The starting design is a 118-residue nanobody that sits against a mostly helical face of small ribosomal subunit protein uS15. The structures and binding outcomes described here all come from computational prediction, and none is measured.

Target sequence: MSAVETSKKSEVVAQFARAANDTGSPEVQVALLTTRINELTVHFKAHTKDHHSRRGLLRMVSRRRKLLDYLKGKDADRYRALIEKLGLRK

Starting binder sequence: EVQLVESGGGLVQPGGSLRLSCAASGFTFSIYLMSWVRQAPGKGLEWIGRINSAGNTKYNPSLKSLVTISRDNSKNTLYLQMNSLRAEDTATYYCARGGGLPRYSDYWGQGTTVTVSS

Backbone model:
Amino acid sequence: MSAVETSKKSEVVAQFARAANDTGSPEVQVALLTTRINELTVHFKAHTKDHHSRRGLLRMVSRRRKLLDYLKGKDADRYRALIEKLGLRK
Amino acid sequence: EVQLVESGGGLVQPGGSLRLSCAASGFTFSIYLMSWVRQAPGKGLEWIGRINSAGNTKYNPSLKSLVTISRDNSKNTLYLQMNSLRAEDTATYYCARGGGLPRYSDYWGQGTTVTVSS
């Protein structure tokens, strides 16, 4: 992982952490996935024939959905706050 | 430190067009929901619309035909294109991190003023 990717990842973790040292809450995981999904989506606009990377993108989208569903069931207020911060609701 | 700085306001004639910019810094702009809100003199806040990280927009129905929100994640910049401006569009225009609702929008810019007058 490059120094730029590590710095960006750390910034996202800090912005979505629920507490000091939070690296794994649903909020952090969803934010990191959203960062990566956005990067790959730009990649696919430029490289439409990369079918292996496309399957990876679809798996990440599915994982993000599962985390959101989990959070919604566990704590609706946290879910709503996250959705409104990232703009992920329908 | 999170900063949002609007620019591009000024005097414009009725029927004119104007594009406002919001320069963002101090956070990972590319993943956040962003919005525009305006306040006419002596009035309350009026929501204009919002745009998520994927570029999906939602607009105030009364303004939808007049405005377009866009973003350039490589430049950390949010845009508001306004067309067919009228005197009633005179206001201070704010960008916000979040959906534009005070409860869910944690950082706001200082605003840029648009005056629509002959």

Numbering runs sequentially along each chain, without an antibody scheme. The binder's CDR1 loop supplies much of the interface, with Ile31 nestled among target Val12, Phe16, Thr34, Thr35 and Leu86. CDR2 reaches target Asn38, Glu84 and Gly87, while Tyr104 of CDR3 lies against target Arg80 and Glu84. Each round applies swaps to the incumbent, the best design so far.

## Round 1

I31V shortens the binder's isoleucine beside target Val12, Phe16 and Leu86, and Y104P replaces the ring on target Arg80 and Glu84. Carrying both, the binder is predicted to bind far worse than the incumbent. No reliable pose emerges. Lost packing is a plausible cause at either site.

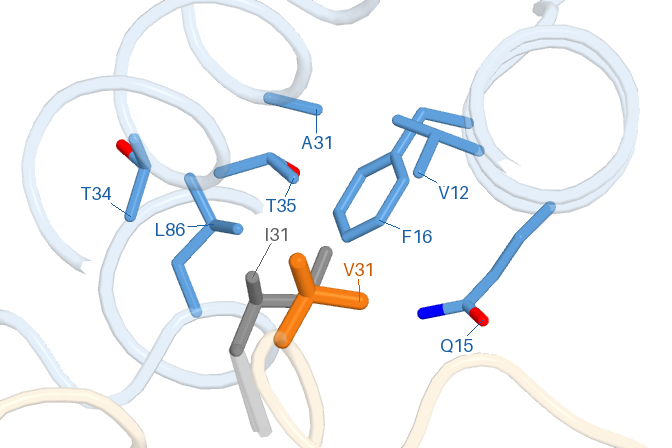
I31V near target Val12, Phe16 and Leu86, with the old side chain gray, the new one orange and target residues blue. In every panel, a dashed line is a polar contact in that particular model; some don't hold up in repeat predictions, and the text doesn't count them.

## Round 2

F27Y adds a hydroxyl to a ring that grazes target Gln15, and I31L moves a branch within the hydrophobic patch around target Phe16. If these swaps go ahead, the incumbent is expected to remain the better binder. The variant's placement is uncertain, but leucine has isoleucine's volume, so shape may matter here.

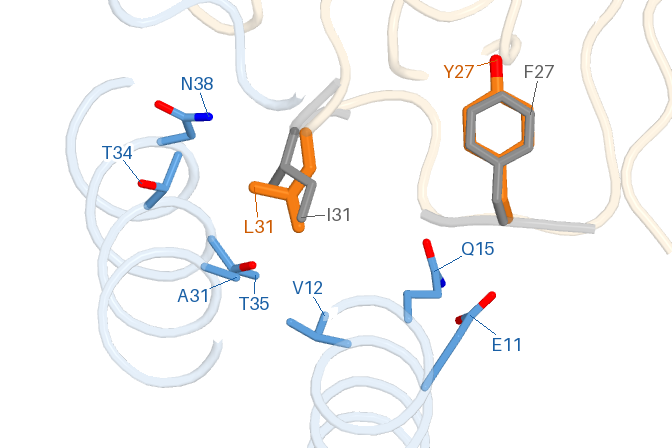
I31L and F27Y near target Val12, Gln15 and Thr35.

## Round 3

R50T removes an arginine that pairs with target Glu84 but also lies near target Arg89. S53T adds a methyl to the serine hydrogen-bonded to target Asn38. The variant is modelled as engaging the target far less strongly than the incumbent. Its contacts are unresolved, though threonine cannot replace the salt bridge, a likely cost.

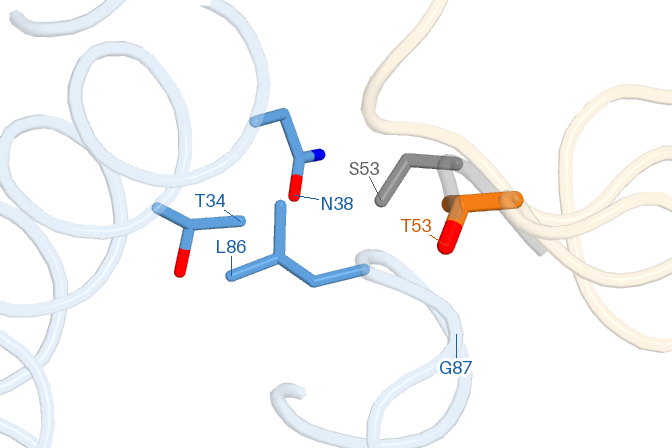
S53T near target Thr34, Asn38 and Leu86.

## Round 4

G98N and G99A give side chains to CDR3 glycines that only brush target Glu84. Bearing these swaps, the binder is predicted to bind less strongly. It has no dependable pose, and such faint original contacts do not explain the loss. The loop may need glycine's backbone freedom.

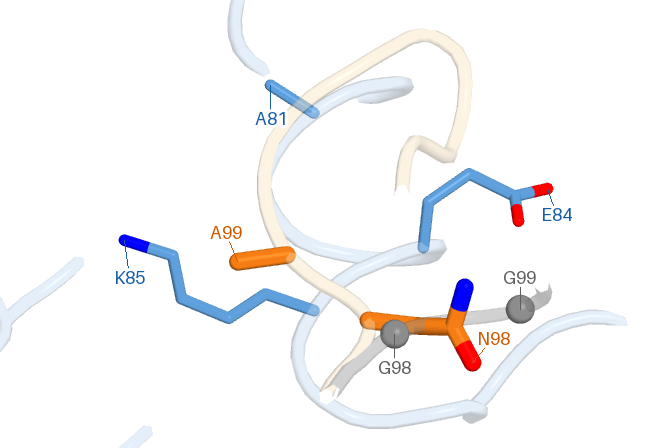
G98N and G99A laid onto the incumbent's pose, near target Ala81, Glu84 and Lys85.

## Round 5

I31Y puts a ring where isoleucine meets target Thr34, Thr35 and Leu86, and S53Q lengthens the hydrogen-bond partner of target Asn38. If tested, the pair is expected to come out far behind the incumbent. The complex is poorly defined, and either larger side chain could crowd the target helix.

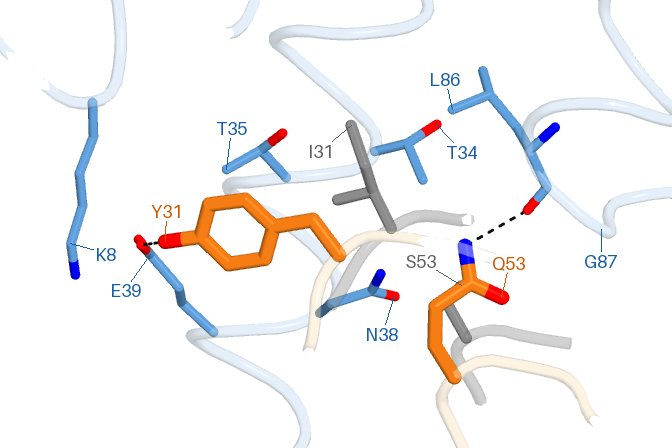
I31Y and S53Q near target Thr34, Thr35 and Asn38.

## Round 6

F27S removes the ring skimming target Gln15. L33F enlarges a leucine that rests against target Glu84 and Gly87 and shares a backbone hydrogen bond with target Lys85. Carrying these swaps, the binder has far worse predicted binding than the incumbent and no clear placement. Phenylalanine at 33 might push the backbones apart, or CDR1 might need Phe27 for support.

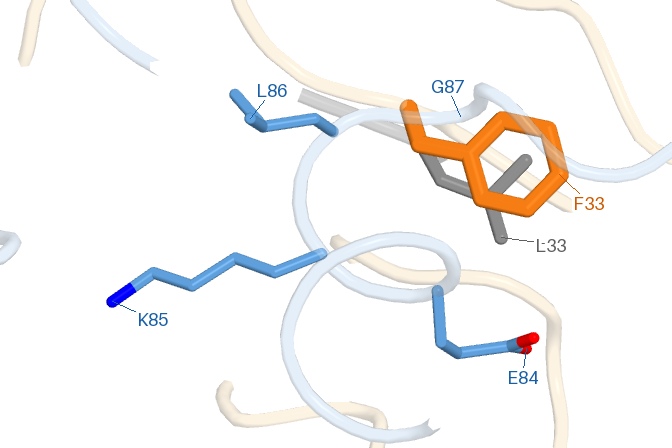
L33F near target Glu84, Lys85 and Gly87.

## Round 7

S30Y enlarges a serine whose backbone bonds to target Asn38, and I31T brings a hydroxyl to the contact with target Val12, Phe16 and Leu86. If both go ahead, the incumbent is predicted to be much the better binder. The new contacts are uncertain, but a smaller, polar residue probably suits that greasy patch poorly.

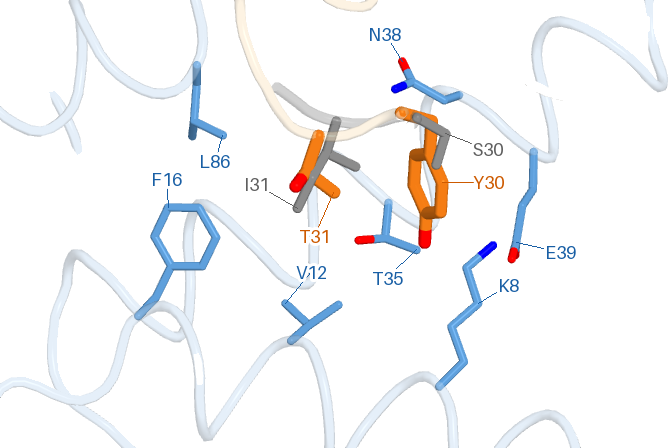
I31T and S30Y laid onto the incumbent's pose, near target Val12, Phe16 and Asn38.

## Round 8

T28Y replaces a threonine that touches target Val12 and hydrogen-bonds to target Gln15, while Y104N takes the ring off target Arg80 and Glu84. The variant is computed to engage the target less strongly than the incumbent. No trustworthy pose results. Asparagine may be too small to cover the surface that tyrosine occupies.

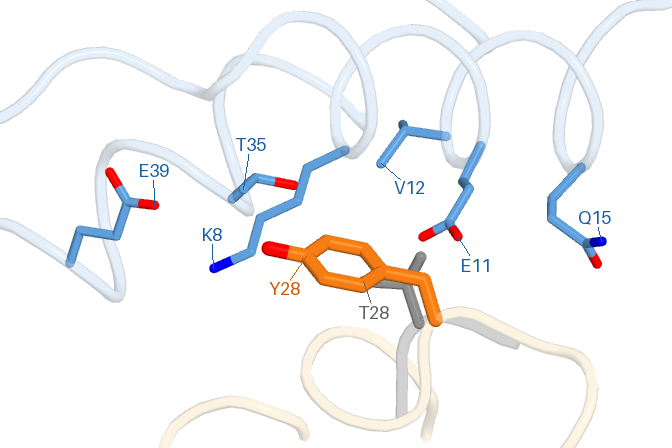
T28Y near target Lys8, Val12 and Gln15.

## Round 9

T28K puts a positive charge at the contact with target Val12 and Gln15, and I31F puts a ring in isoleucine's place against target Phe16 and Leu86. Bearing both, the binder is predicted to bind far less strongly. Its position is unsettled. The ring may fit badly, or target Lys8 may repel the lysine.

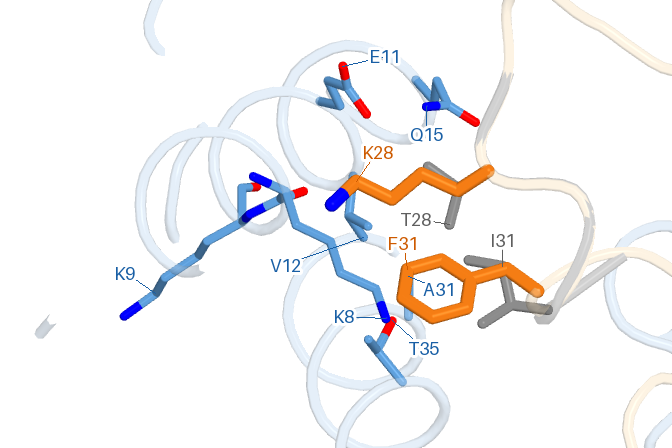
I31F and T28K laid onto the incumbent's pose, near target Lys8, Val12 and Thr35.

## Round 10

T28H replaces the threonine bonded to target Gln15, and Y104W widens the ring on target Arg80 and Glu84. If tested, this variant is expected to finish about level with the incumbent, which stays. Binder His28 loses the hydrogen bonds but contacts target Lys8, Val12 and Thr35. Binder Trp104 keeps the old partners and adds target Ala81, so extra packing may offset the loss.

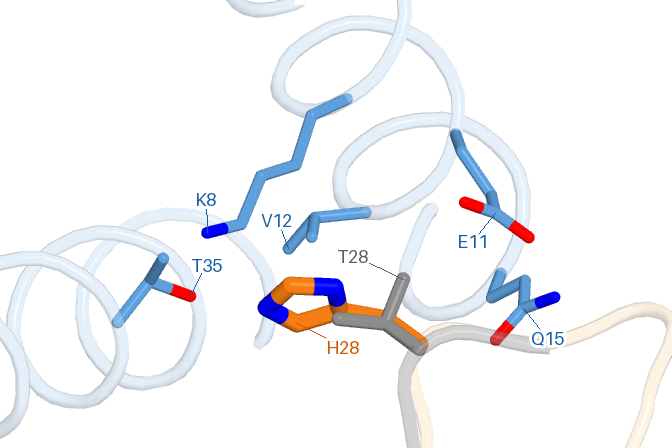
T28H near target Lys8, Val12, Gln15 and Thr35.

## Round 11

I31V trims the side chain against target Phe16 and Leu86, and S53F replaces the hydroxyl bonded to target Asn38 with a ring. Carrying the pair, the binder is predicted to bind worse than the incumbent. With no firm pose, looser packing and a missing hydrogen bond both remain possible causes.

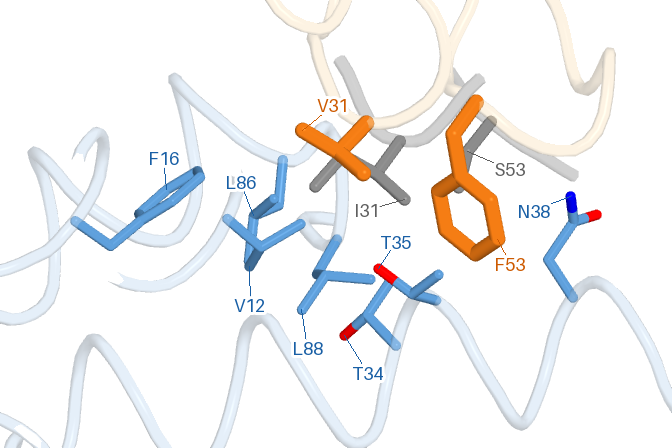
I31V and S53F near target Phe16, Asn38 and Leu86.

## Round 12

Y32A removes a tyrosine that hydrogen-bonds to target Gln15 and leans on target Phe16 and Lys85. L33I reshapes the leucine against target Glu84 and Gly87. If these go ahead, the incumbent is expected to stay the better binder. The variant cannot be placed reliably, but alanine may leave a gap, and isoleucine may fit less well.

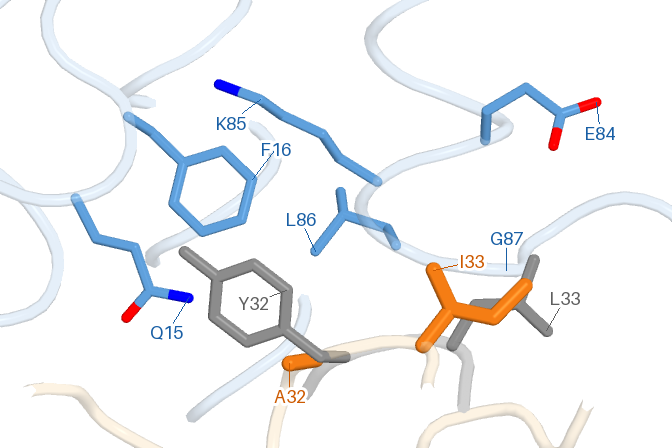
L33I and Y32A near target Gln15, Phe16, Glu84 and Lys85.

## Round 13

T28S and I31V each remove a carbon from a side chain touching target Val12. The variant is modelled as engaging the target far less strongly than the incumbent, and its contacts are undefined. Three losing variants now share I31V, which suggests that valine underfills the patch, although it never appears alone.

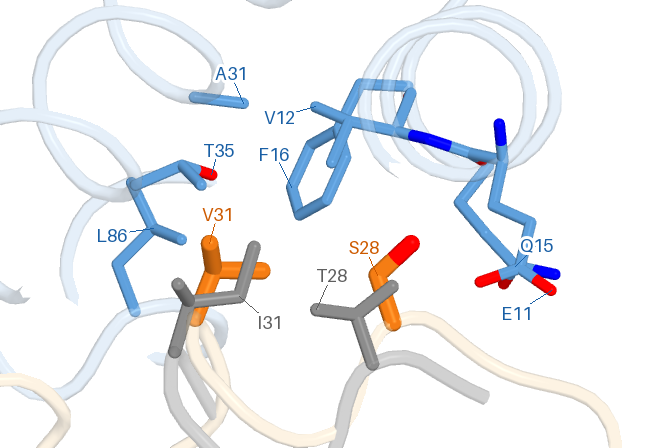
I31V and T28S near target Val12, Gln15 and Phe16.

## Round 14

T28L and Y32V replace side chains that hydrogen-bond to target Gln15 with aliphatic ones. Bearing them, the binder has roughly unchanged predicted strength, and the incumbent stays. Binder Leu28 keeps the contact with target Val12 and the backbone bond to target Gln15, while Val32 only skims the tyrosine's former partners.

Elsewhere, binder Ser30 loses its bond to target Asn38, binder Ile31 leaves target Val12, and binder Lys58 gains a hydrogen bond to the backbone of target Lys90. A shift in seating may compensate for the losses.

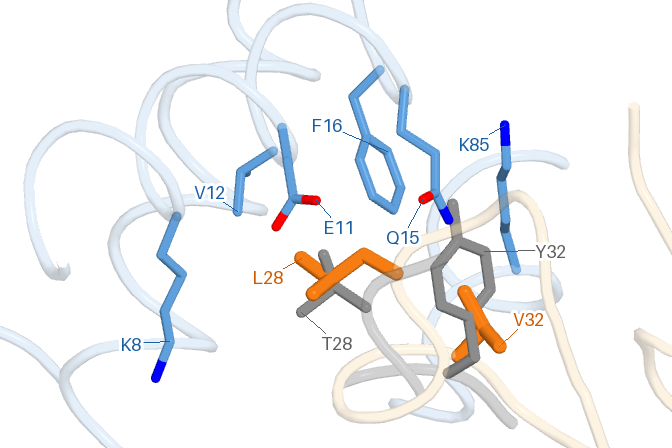
T28L and Y32V near target Val12, Gln15, Phe16 and Lys85.

## Round 15

Y32W enlarges the ring against target Gln15, Phe16 and Lys85, and Y104F strips the hydroxyl from the ring on target Arg80 and Glu84. If tested, the pair is predicted to come out far ahead, and it becomes the incumbent.

Binder Trp32 still hydrogen-bonds to target Gln15 and lies against target Phe16 and Lys85, and binder Phe104 keeps the tyrosine's partners. Such similar contacts do not explain so large a gain. The indole may fill its site more fully, or phenylalanine may be easier to bury, but neither swap can take the credit alone.

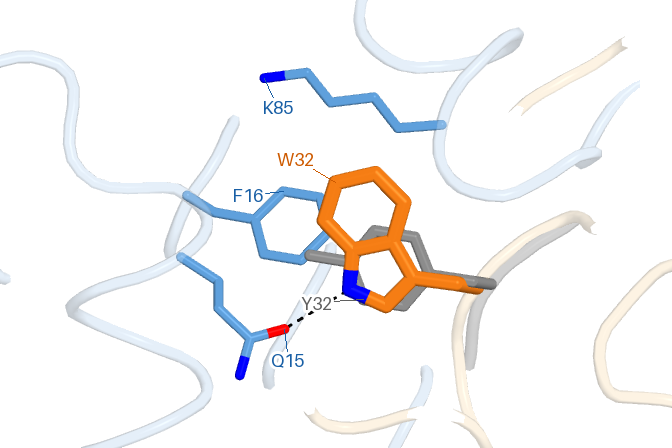
Y32W near target Gln15, Phe16 and Lys85.

## Round 16

W32Y restores tyrosine beside target Gln15, Phe16 and Lys85, and F104K replaces the ring on target Arg80 and Glu84 with lysine. Carrying both, the binder is predicted to bind far worse than the incumbent. Binder Tyr32 keeps the tryptophan's contacts, but Lys104 rests only on target Glu84, and binder Leu33 loses target Leu86. Repulsion from target Arg80 may add to any cost of the reversion.

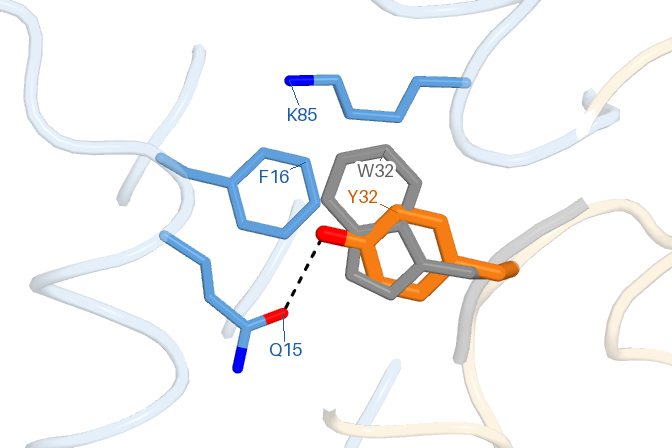
W32Y near target Gln15, Phe16 and Lys85.

## Round 17

A54Q and N56D alter CDR2 residues that have no lasting contact with the target. If they go ahead, the incumbent is predicted to be outperformed, so both are carried forward. Binder Gln54 hydrogen-bonds to target Asn38, while binder Asp56 still has no steady partner. Glutamine's longer reach and its amide probably account for the gain, though the added negative charge could contribute.

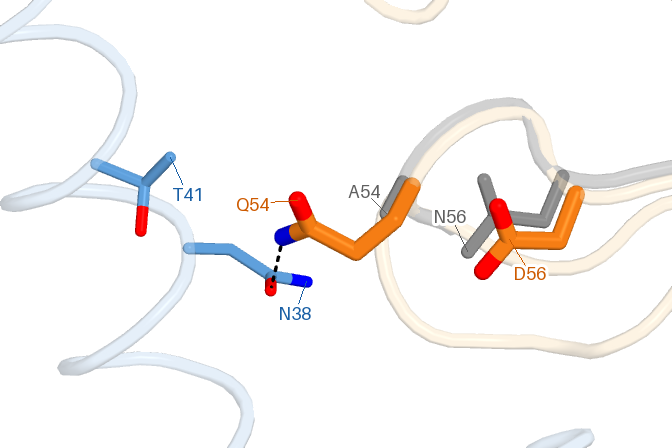
A54Q and N56D near target Asn38 and Thr41.

## Round 18

S53T branches the serine bonded to target Asn38, and F104R replaces the ring now lying on target Arg80, Ala81 and Glu84. The variant is computed to engage the target far less strongly than the incumbent. Binder Thr53 keeps the hydrogen bond, but Arg104 touches only target Glu84. Binder Arg50 also loses its salt bridge, and Leu33 its contact with target Leu86. A positive charge beside target Arg80 again looks disruptive.

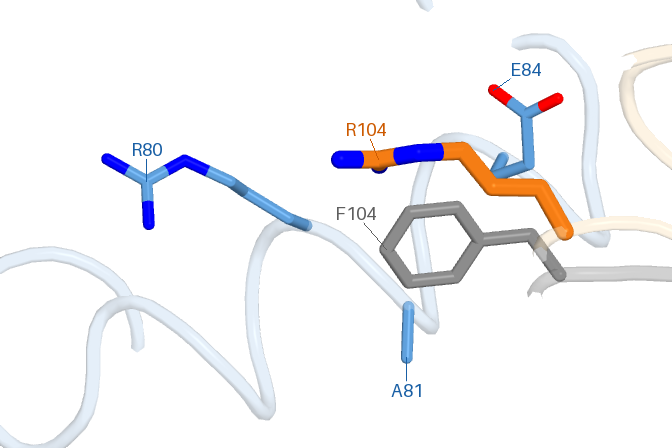
F104R near target Arg80, Ala81 and Glu84.

## Round 19

L33I reshapes the leucine against target Glu84, Leu86 and Gly87, and R50H replaces the arginine paired with that same glutamate. Bearing these swaps, the binder is predicted to bind far less strongly. Binder Ile33 keeps the backbone bond, but its packing shifts from target Glu84 to Lys85, and binder His50 makes no stable contact. Losing hold of the glutamate from both positions is the likely cause.

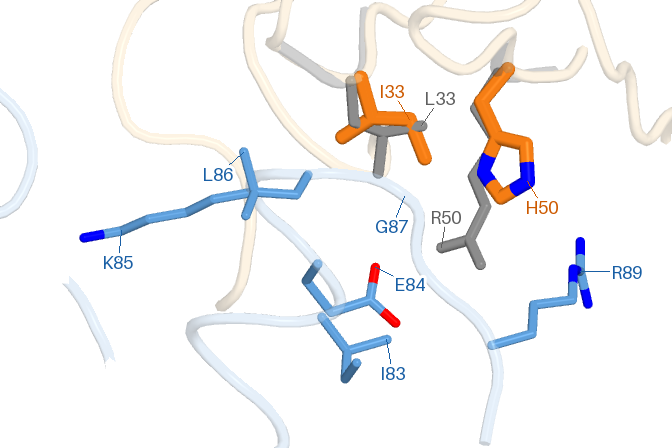
L33I and R50H near target Glu84, Lys85, Leu86 and Gly87.

## What the predictions favor

The best design is the round 17 variant, carrying Y32W, A54Q, N56D and Y104F. It is predicted to bind far better than the start, with moderate confidence in its modelled interface.

Final binder sequence: EVQLVESGGGLVQPGGSLRLSCAASGFTFSIWLMSWVRQAPGKGLEWIGRINSQGDTKYNPSLKSLVTISRDNSKNTLYLQMNSLRAEDTATYYCARGGGLPRFSDYWGQGTTVTVSS

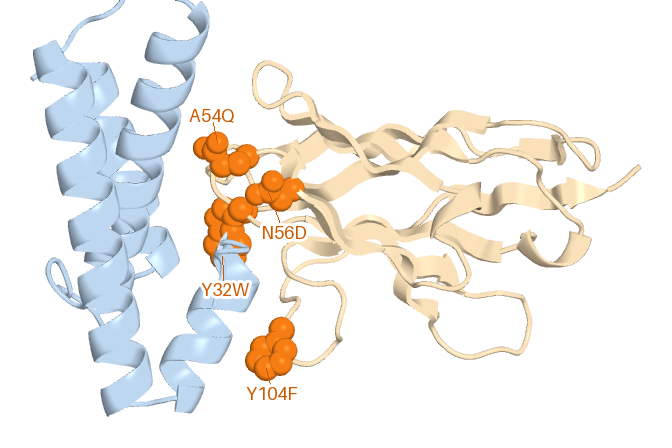
The whole final complex, with the target pale blue, the binder pale orange and the side chains that differ from the start as orange spheres.

Because the swaps come in pairs, preferences at single positions are inferences. In CDR1, the predictions favor isoleucine at 31 for the patch around target Val12, Phe16 and Leu86, and every variant that replaces it falls behind. They favor tryptophan at 32 between target Gln15, Phe16 and Lys85, and leucine at 33 with its backbone bonded to target Lys85. Binder position 28 is more forgiving, as histidine and leucine each appear in a variant that holds level.

In CDR2, the predictions favor Arg50 to pair with target Glu84, Asn52 (never varied) to bond to the backbone of target Gly87, and polar side chains at 53 and 54 to meet target Asn38. In CDR3, they favor an aromatic ring at 104 across target Arg80, Ala81 and Glu84, with phenylalanine doing best alongside Trp32. They argue against proline, asparagine or a positive charge at binder position 104, against replacing glycines 98 and 99 together, and against giving up the salt bridge to target Glu84.